Student: How does an antibody grip a site where acidic side chains surround a modest hydrophobic patch? That is the problem posed by this face of the phosphocarrier protein HPr from Planctomycetota.

The target sequence is: MPDDLEQAQREVVITNRQGLHARPVMKFVDLAMQYPCEVSVINGQQRADGKSPMEMMLLVGVPGTRLTLHARGERAAAALEALAQLIDSKFGED

The starting antibody Fv is: VH: EVKLQESGAELVKPGASVKLSCKASGYSSTRATMDWVKQRPGQGLEWIGNIYPYYNLINYNEKFKNKATLTVDTSSSTAYMQLSSLTSDDSAVYYCARLTHHQEGGKPFQPVFWGQGTSVTVSS VL: DIVMTQSQKFMSTSVGDRVSITCKASQNIYRSLSWYQQKPGKSPKPLIYWASNRHTGVPDRFTGSRSGTDFTLTISNVQSEDLADYFCEQTHHPPYTFGAGTKLELK

Modelled complex:
Amino acid sequence: MPDDLEQAQREVVITNRQGLHARPVMKFVDLAMQYPCEVSVINGQQRADGKSPMEMMLLVGVPGTRLTLHARGERAAAALEALAQLIDSKFGED
Amino acid sequence: EVKLQESGAELVKPGASVKLSCKASGYSSTRATMDWVKQRPGQGLEWIGNIYPYYNLINYNEKFKNKATLTVDTSSSTAYMQLSSLTSDDSAVYYCARLTHHQEGGKPFQPVFWGQGTSVTVSS
Amino acid sequence: DIVMTQSQKFMSTSVGDRVSITCKASQNIYRSLSWYQQKPGKSPKPLIYWASNRHTGVPDRFTGSRSGTDFTLTISNVQSEDLADYFCEQTHHPPYTFGAGTKLELK
Repeated sequence: MPDDLEQAQREVVITNRQGLHARPVMKFVDLAMQYPCEVSVINGQQRADGKSPMEMMLLVGVPGTRLTLHARGERAAAALEALAQLIDSKFGED
Repeated sequence: EVKLQESGAELVKPGASVKLSCKASGYSSTRATMDWVKQRPGQGLEWIGNIYPYYNLINYNEKFKNKATLTVDTSSSTAYMQLSSLTSDDSAVYYCARLTHHQEGGKPFQPVFWGQGTSVTVSS
Repeated sequence: DIVMTQSQKFMSTSVGDRVSITCKASQNIYRSLSWYQQKPGKSPKPLIYWASNRHTGVPDRFTGSRSGTDFTLTISNVQSEDLADYFCEQTHHPPYTFGAGTKLELK
């Protein structure tokens, strides 16, 4: 009972026309950095630290790509809700 | 330090609309949320919704979805809440607050600030 | 919606006493629990975030703790300026919700 670690997971789909290029990556990282939890982004066998611009830039994210967002630590569920909203809003593109 | 300055008290008639403002000052950025909270005597505190100004992400409590409209002017660091079709149940003190914890440089940043509140009185 | 229950509406105390105010969440909110102090005519003052972290400027006689979905704000060595309403709030999942409050009164 004591000190259970918050974890959350959410599946999202990249739908903005240009996909996960530098500008969306920077918006994602900037938003993730506002939360204290760890954030990971998974595309099949690829995994990126959601707070690392370099790792996120290496992630393949063309339109239609399904990603799994994973968070652990303080406010993990709230972080994923915000990040999913950012993705669902097409990063403010289109 | 961050400060939240809310607009002045409002006395309005039933059926009217009112637009409340909340200006943030200091080094706090528009990247953090701005939350709105209603307080009536005996009713406690109710979360109305929030907005992430930089990302334009808006969340409403379903109870207030048809009552409140949240907007933001990022150039002036001012958040707005419009209340429509006012009734006596809308008479309350309304707070803007920064409730979402915010980090800067990987350390907790003092994220929670409440405005002084805006009294709205709806009377015929 | 997540219901935050403060079962004690009023609590009487004396200066120097130790008092504990409780708040129960209707589901697991982990550590996404805040405590606020509010005096008449004033806006809420933040006391505790993430269940147990004191906000800057909050005296260390205020402590927060968690046991599962049960949260406690403890005030040791109560001072006359501590007489106020105390609210809990969850920020785990929207809509964010508040407890109904506990009024701390001087005996």

Tutor: In general, it has to cover the nonpolar surface while giving partners to the polar groups it takes out of water. All the structures and binding effects we discuss are computed, not measured. HC and LC mark the binder's heavy and light chain residues, numbered sequentially along each chain; unmarked residues are the target's. Each trial is compared with the parent, the best design so far.

Student: What happens with lysine in place of LC Arg31, in CDR-L1, and arginine in place of LC Tyr96, in CDR-L3?

Tutor: The variant is predicted to bind far worse. In the parent, LC Arg31 forms a salt bridge with Glu74, and LC Tyr96 grazes Arg75. Lysine keeps the charge but changes its reach, while the new arginine might repel Arg75. Without a reliable pose, both explanations are tentative.

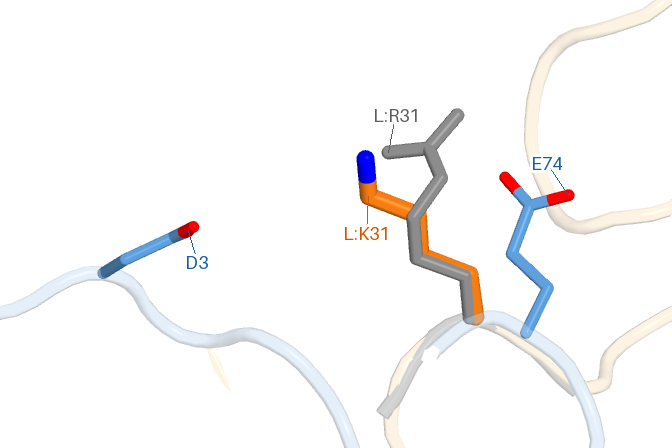
Lysine (orange) in place of LC Arg31 (gray), with target Asp3 and Glu74 in blue. Dashes in these pictures mark polar contacts in a single prediction; only those that persist from model to model count as bonds in the text.

Student: And phenylalanine in place of HC Tyr54, in CDR-H2, with valine in place of LC Tyr30, in CDR-L1?

Tutor: That ranks far lower, and the complex cannot be placed with confidence. LC Tyr30 lies against Asp4, Leu5 and Glu6, a stretch valine is probably too small to cover. HC Tyr54 only brushes Asp30, though its mutation may contribute.

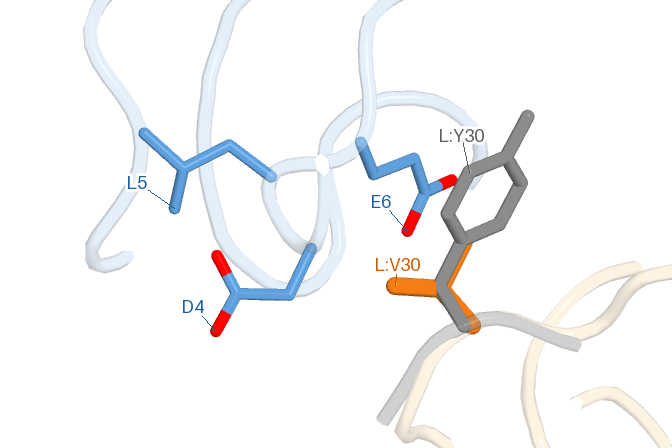
Valine in place of LC Tyr30, beside target Asp4, Leu5 and Glu6.

Student: What about threonine in place of HC Tyr55, in CDR-H2, and serine in place of LC Tyr30?

Tutor: The modelled interaction gets much weaker, leaving no dependable structure. HC Tyr55 hydrogen-bonds to Asp30, Gln34 and the Leu31 backbone while resting on Leu31 and Leu86. Both replacements keep a hydroxyl, but presumably lack the ring's reach and surface.

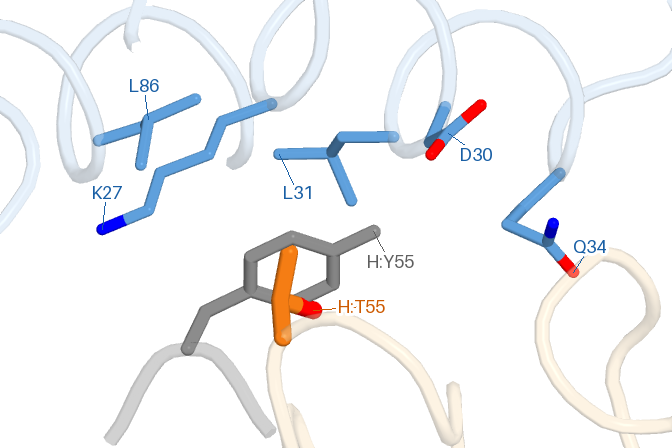
Threonine in place of HC Tyr55, near target Asp30, Leu31, Gln34 and Leu86.

Student: Suppose we have valine in place of HC Tyr52, in CDR-H2, and glycine in place of LC Tyr30?

Tutor: The pair is predicted to be strongly deleterious. HC Tyr52 covers Leu31 and Ala82 and hydrogen-bonds to Tyr35. No trustworthy pose emerges, but losing a ring from each chain plausibly strips packing from two patches at once.

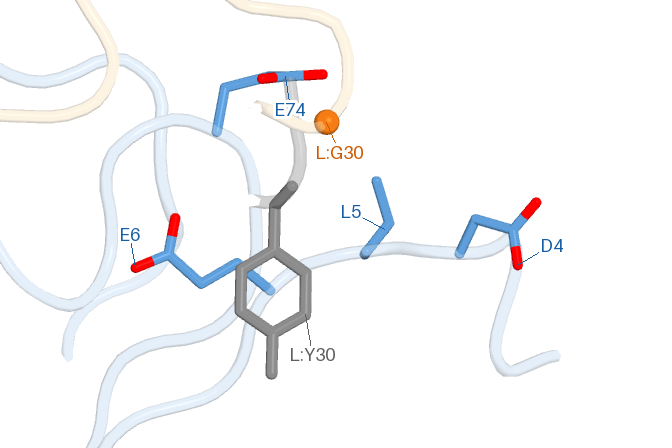
Glycine in place of LC Tyr30, with target Asp4, Leu5, Glu6 and Glu74.

Student: How about phenylalanine in place of LC Tyr30, with glutamate in place of LC Thr91, in CDR-L3?

Tutor: This is predicted to be neutral, so the parent stays. Phenylalanine covers Asp4, Leu5 and Glu6 as tyrosine does, suggesting that the ring matters more than the hydroxyl. Glutamate keeps the hydrogen bond to Arg75, which uses the binder's backbone.

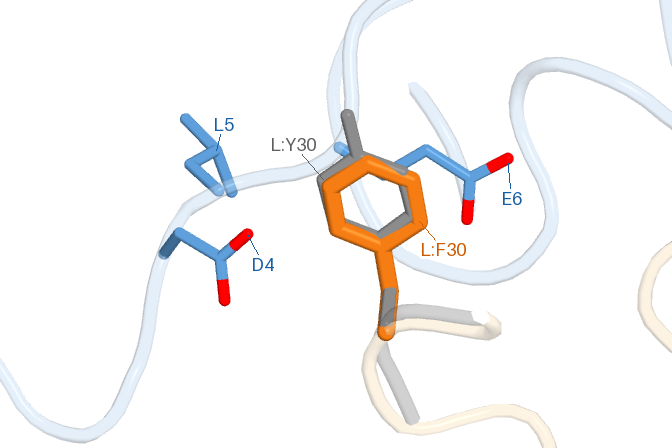
Phenylalanine in place of LC Tyr30, beside target Asp4, Leu5 and Glu6.

Student: And lysine in place of HC Tyr55, plus leucine in place of LC Tyr30?

Tutor: Predicted binding is far worse, and the geometry is uncertain. Lysine might pair with Asp30 but seems unlikely to reproduce tyrosine's mix of packing and hydrogen bonds. Leucine is hydrophobic, yet offers no flat face to Asp4, Leu5 and Glu6.

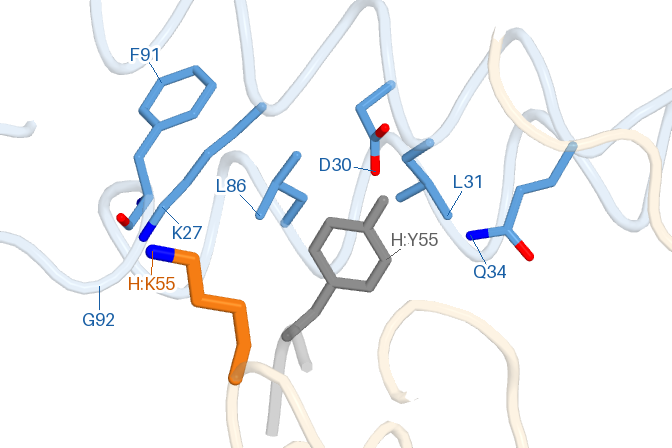
Lysine in place of HC Tyr55, overlaid on the parent's pose near target Asp30, Leu31 and Gln34.

Student: What comes of histidine in place of HC Tyr52 and glutamate in place of LC Arg31?

Tutor: The design ranks far lower. Glutamate would face Glu74 with a like charge where the parent has a salt bridge, and histidine offers Leu31 and Ala82 a smaller, more polar ring. That is inferred from the parent, since the variant has no convincing pose.

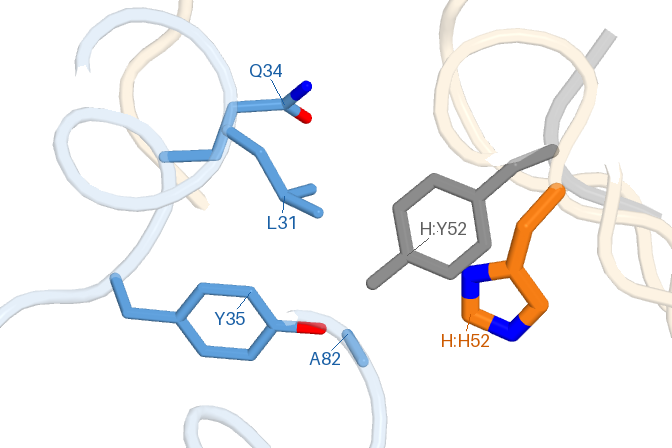
Histidine in place of HC Tyr52, overlaid on the parent's pose near target Leu31, Tyr35 and Ala82.

Student: What about glycine in place of HC Ala32, in CDR-H1, and phenylalanine in place of HC Tyr52?

Tutor: This is predicted to bind better and becomes the parent. Where alanine hardly meets Gln34, glycine hydrogen-bonds to it through its backbone. Phenylalanine keeps Leu31 and Ala82 covered and trades the hydrogen bond with Tyr35 for packing. HC Arg31 and HC His101 also settle against Gln34, while HC His102 loses its packing there. Trimming a methyl and a hydroxyl may allow a closer fit, but neither mutation can take sole credit.

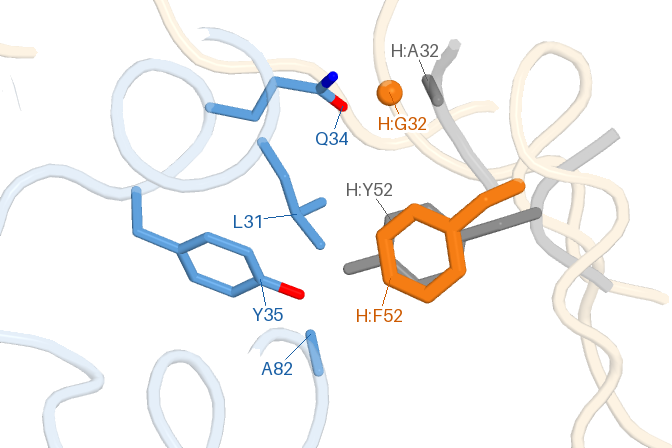
Phenylalanine in place of HC Tyr52 and glycine in place of HC Ala32, with target Leu31, Gln34, Tyr35 and Ala82.

Student: Then aspartate in place of HC Leu57, in CDR-H2, and alanine in place of LC Ser32, in CDR-L1?

Tutor: The modelled interaction gets far weaker, with no credible pose. HC Leu57 rests against Gln85 and Leu86, where burying a carboxylate would probably be costly. LC Ser32 only skims Glu6 and Arg75, but its share of the loss is unknown.

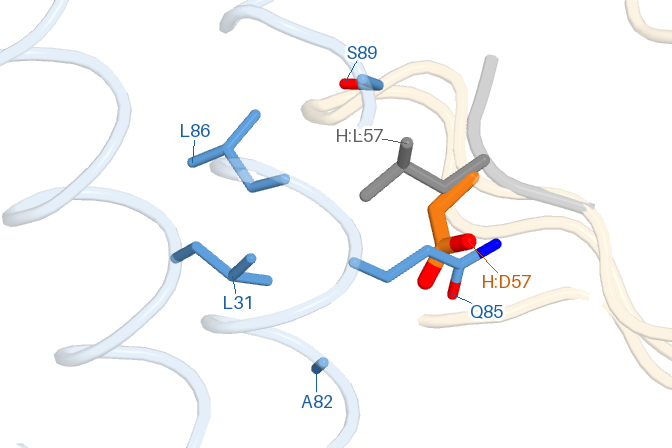
Aspartate in place of HC Leu57, overlaid on the parent's pose near target Gln85 and Leu86.

Student: How does methionine fare in place of both HC Phe52 and LC Arg31?

Tutor: It is predicted to bind worse. HC Met52 still reaches Leu31 but gives up Tyr35 and Ala82, and LC Met31 makes no lasting contact, so the Glu74 salt bridge disappears. New contacts elsewhere, including HC Thr100 against Arg75, apparently do not compensate.

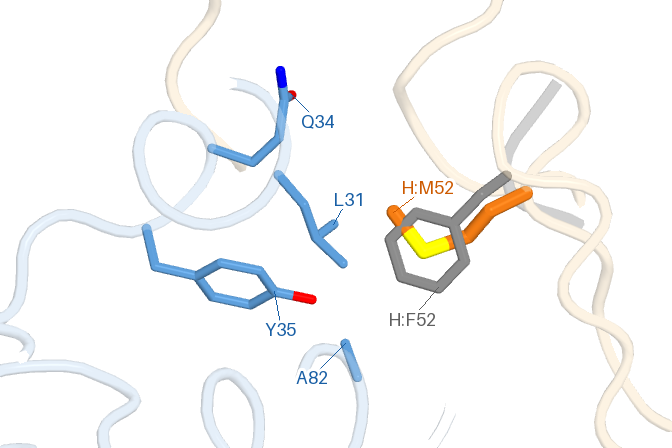
Methionine in place of HC Phe52, with target Leu31, Tyr35 and Ala82.

Student: And serine in place of HC Leu99, in CDR-H3, with asparagine in place of LC Ser32?

Tutor: Together they are predicted to be beneficial, and both carry forward. Asparagine's longer, amide-tipped side chain hydrogen-bonds to Glu6, which serine scarcely reaches. Neither residue at HC position 99 holds a steady target contact, so contacts do not explain its role. Elsewhere, HC Tyr55 gains packing with Leu86 and HC Pro108 with Pro36, while LC Tyr96 loses a hydrogen bond to Arg75.

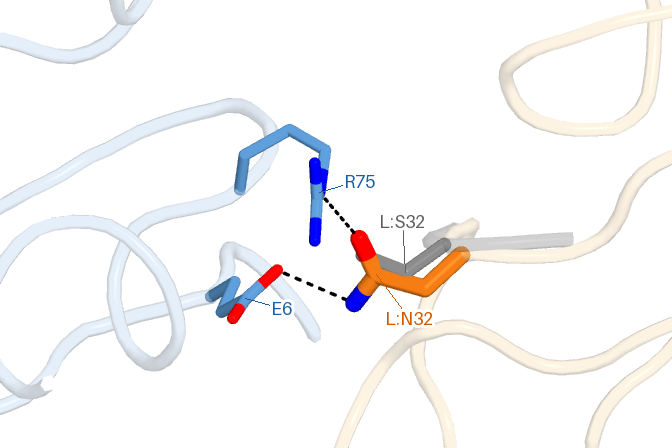
Asparagine in place of LC Ser32, with target Glu6 and Arg75.

Student: What happens with lysine in place of HC Asn59, in CDR-H2, and phenylalanine in place of HC His101, in CDR-H3?

Tutor: The variant ranks higher and is the new parent. Lysine preserves the hydrogen bond to Gln85 and adds packing and a salt bridge with Glu81. Phenylalanine forfeits histidine's hydrogen bonds to the Met33 and Gln34 backbone, but covers Met33 as well as Gln34, Tyr35 and Pro36. The combined gains seem to outweigh other losses too, including the HC Gly32 bond to Gln34 and the HC Phe52 contact with Ala82.

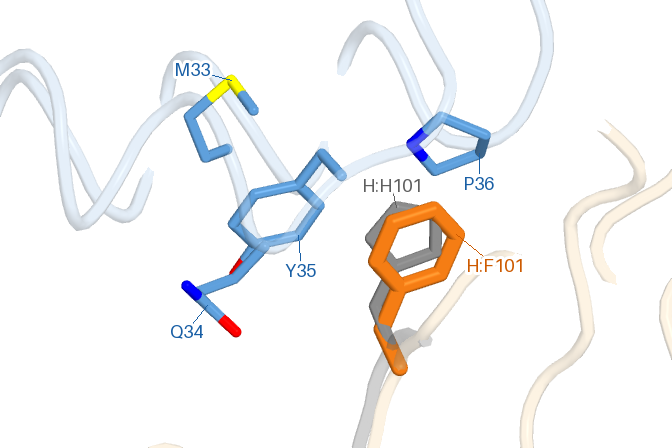
Phenylalanine in place of HC His101, with target Met33, Gln34, Tyr35 and Pro36.

Student: Suppose we have isoleucine in place of HC Phe52 and phenylalanine in place of LC Asn32?

Tutor: That is predicted to be severely deleterious, and its pose is unresolved. In this parent, LC Asn32 hydrogen-bonds to Glu6 and Arg75; phenylalanine cannot, and may crowd them. Branched isoleucine may also fit poorly where the HC ring meets Leu31 and Gln34.

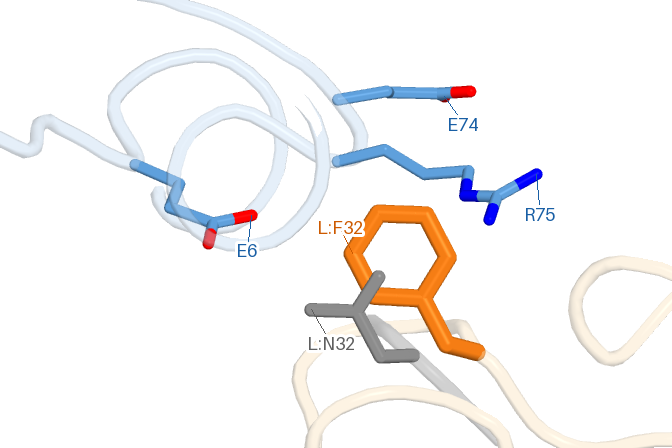
Phenylalanine in place of LC Asn32, near target Glu6, Glu74 and Arg75.

Student: What about leucine in place of HC Tyr55 and phenylalanine in place of LC Trp50, in CDR-L2?

Tutor: It ranks far lower, without a reliable structure. Leucine cannot supply tyrosine's hydrogen bonds to Asp30 and Gln34, and phenylalanine probably covers less of Pro36, Glu74 and Arg75 than tryptophan does.

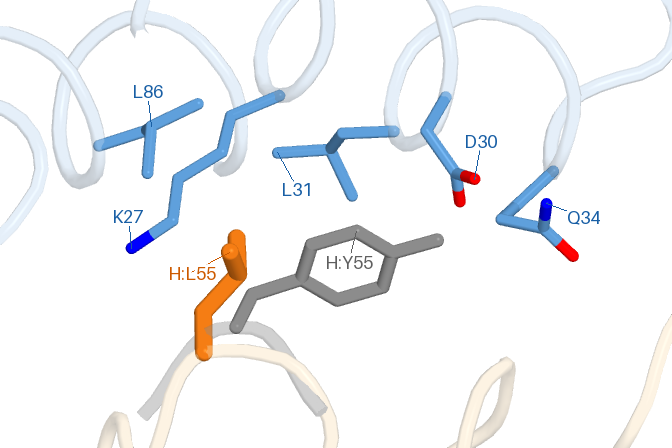
Leucine in place of HC Tyr55, overlaid on the parent's pose near target Asp30, Leu31 and Gln34.

Student: And glutamine in place of HC Tyr55, with tyrosine in place of LC Trp50?

Tutor: The modelled interaction gets weaker. Glutamine hydrogen-bonds to Asp30 and the Lys27 backbone and lies against Lys27, Leu31 and Leu86, but misses Gln34. LC Tyr50 keeps tryptophan's packing partners, although LC Asn32 and LC Thr91 each lose a hydrogen bond to Arg75. Either region could account for the decline.

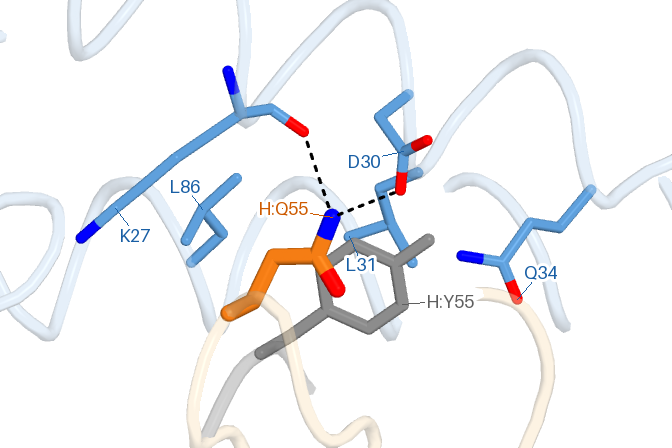
Glutamine in place of HC Tyr55, with target Lys27, Asp30, Leu31 and Gln34.

Student: How about asparagine in place of HC Phe52, again with glutamine in place of HC Tyr55?

Tutor: This is predicted to bind worse. Both amides hydrogen-bond to Gln34, and glutamine also bonds to Asp30. However, neither packs against Gln34 as the rings do, HC position 52 leaves Leu31, and several LC contacts with Arg75 vanish. Hydrogen bonds alone seem a poor substitute for aromatic surface here.

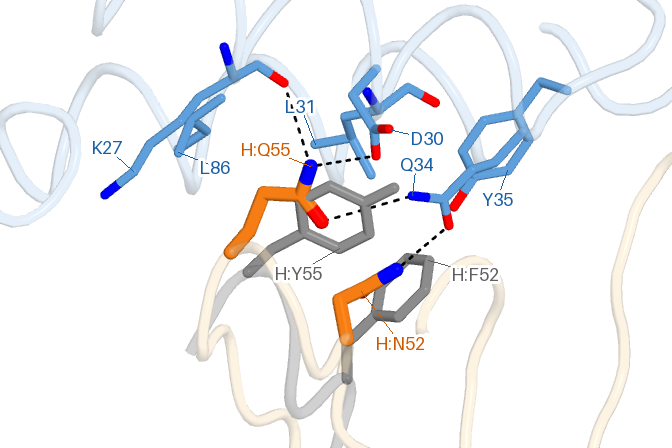
Glutamine in place of HC Tyr55 and asparagine in place of HC Phe52, with target Asp30, Leu31 and Gln34.

Student: What of leucine in place of HC Phe52 and aspartate in place of LC Asn28, in CDR-L1?

Tutor: The pair ranks lower. Leucine only grazes Leu31 and Ala82, whereas phenylalanine sits against Leu31 and Gln34. Aspartate replaces a hydrogen bond to Asp4 with a nearby like charge, which is probably repulsive.

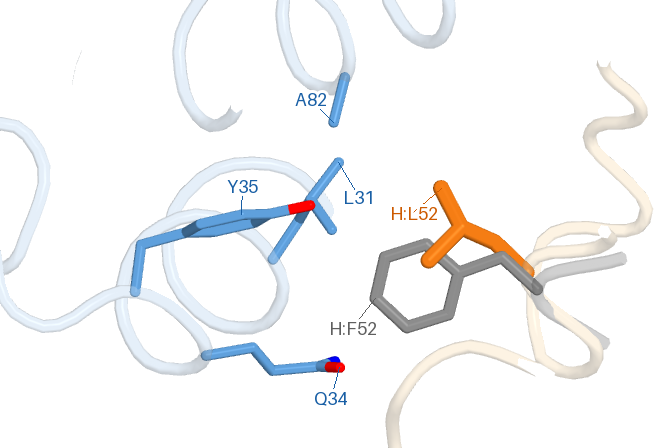
Leucine in place of HC Phe52, with target Leu31, Gln34 and Ala82.

Student: Which design is best overall?

Tutor: The one carrying HC Gly32, HC Phe52, HC Lys59, HC Ser99, HC Phe101 and LC Asn32. It is predicted to bind far better than the start, with a confidently modelled interface.

Its sequence is: VH: EVKLQESGAELVKPGASVKLSCKASGYSSTRGTMDWVKQRPGQGLEWIGNIFPYYNLIKYNEKFKNKATLTVDTSSSTAYMQLSSLTSDDSAVYYCARSTFHQEGGKPFQPVFWGQGTSVTVSS VL: DIVMTQSQKFMSTSVGDRVSITCKASQNIYRNLSWYQQKPGKSPKPLIYWASNRHTGVPDRFTGSRSGTDFTLTISNVQSEDLADYFCEQTHHPPYTFGAGTKLELK

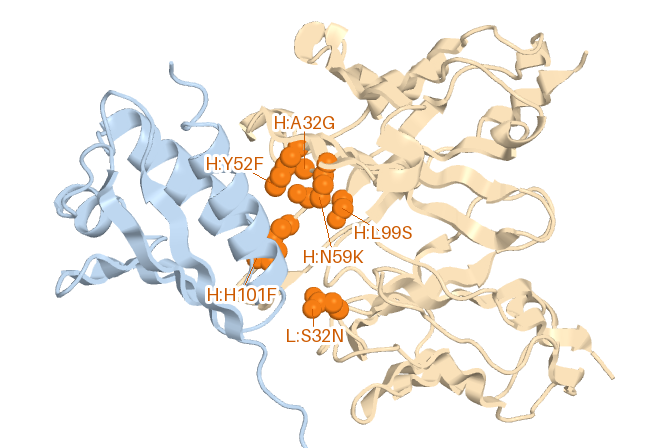
The final complex, with the target pale blue, the binder pale orange and side chains that differ from the start as orange spheres.

Student: So what does this target want from a binder?

Tutor: The predictions favor aromatic rings along the stretch from Asp30 to Pro36: phenylalanine at HC positions 52 and 101, tyrosine at HC position 55 for both packing and hydrogen bonds, and tryptophan at LC position 50. Either tyrosine or phenylalanine suits LC position 30, over Asp4 to Glu6.

Around those rings, they favor positive partners for the target's acids: HC Arg31 for Asp30, HC Lys59 for Glu81, LC Arg31 for Glu74, and the framework's LC Arg66 for Asp3 and Asp4. Neutral amides at LC positions 28 and 32 supply hydrogen bonds to Asp4, Glu6 and Arg75.

They disfavor non-aromatic replacements for the rings, acids at LC positions 28 and 31 or in place of HC Leu57, and a bulky ring at LC position 32. Because the mutations come in pairs, each preference at a single position remains an inference.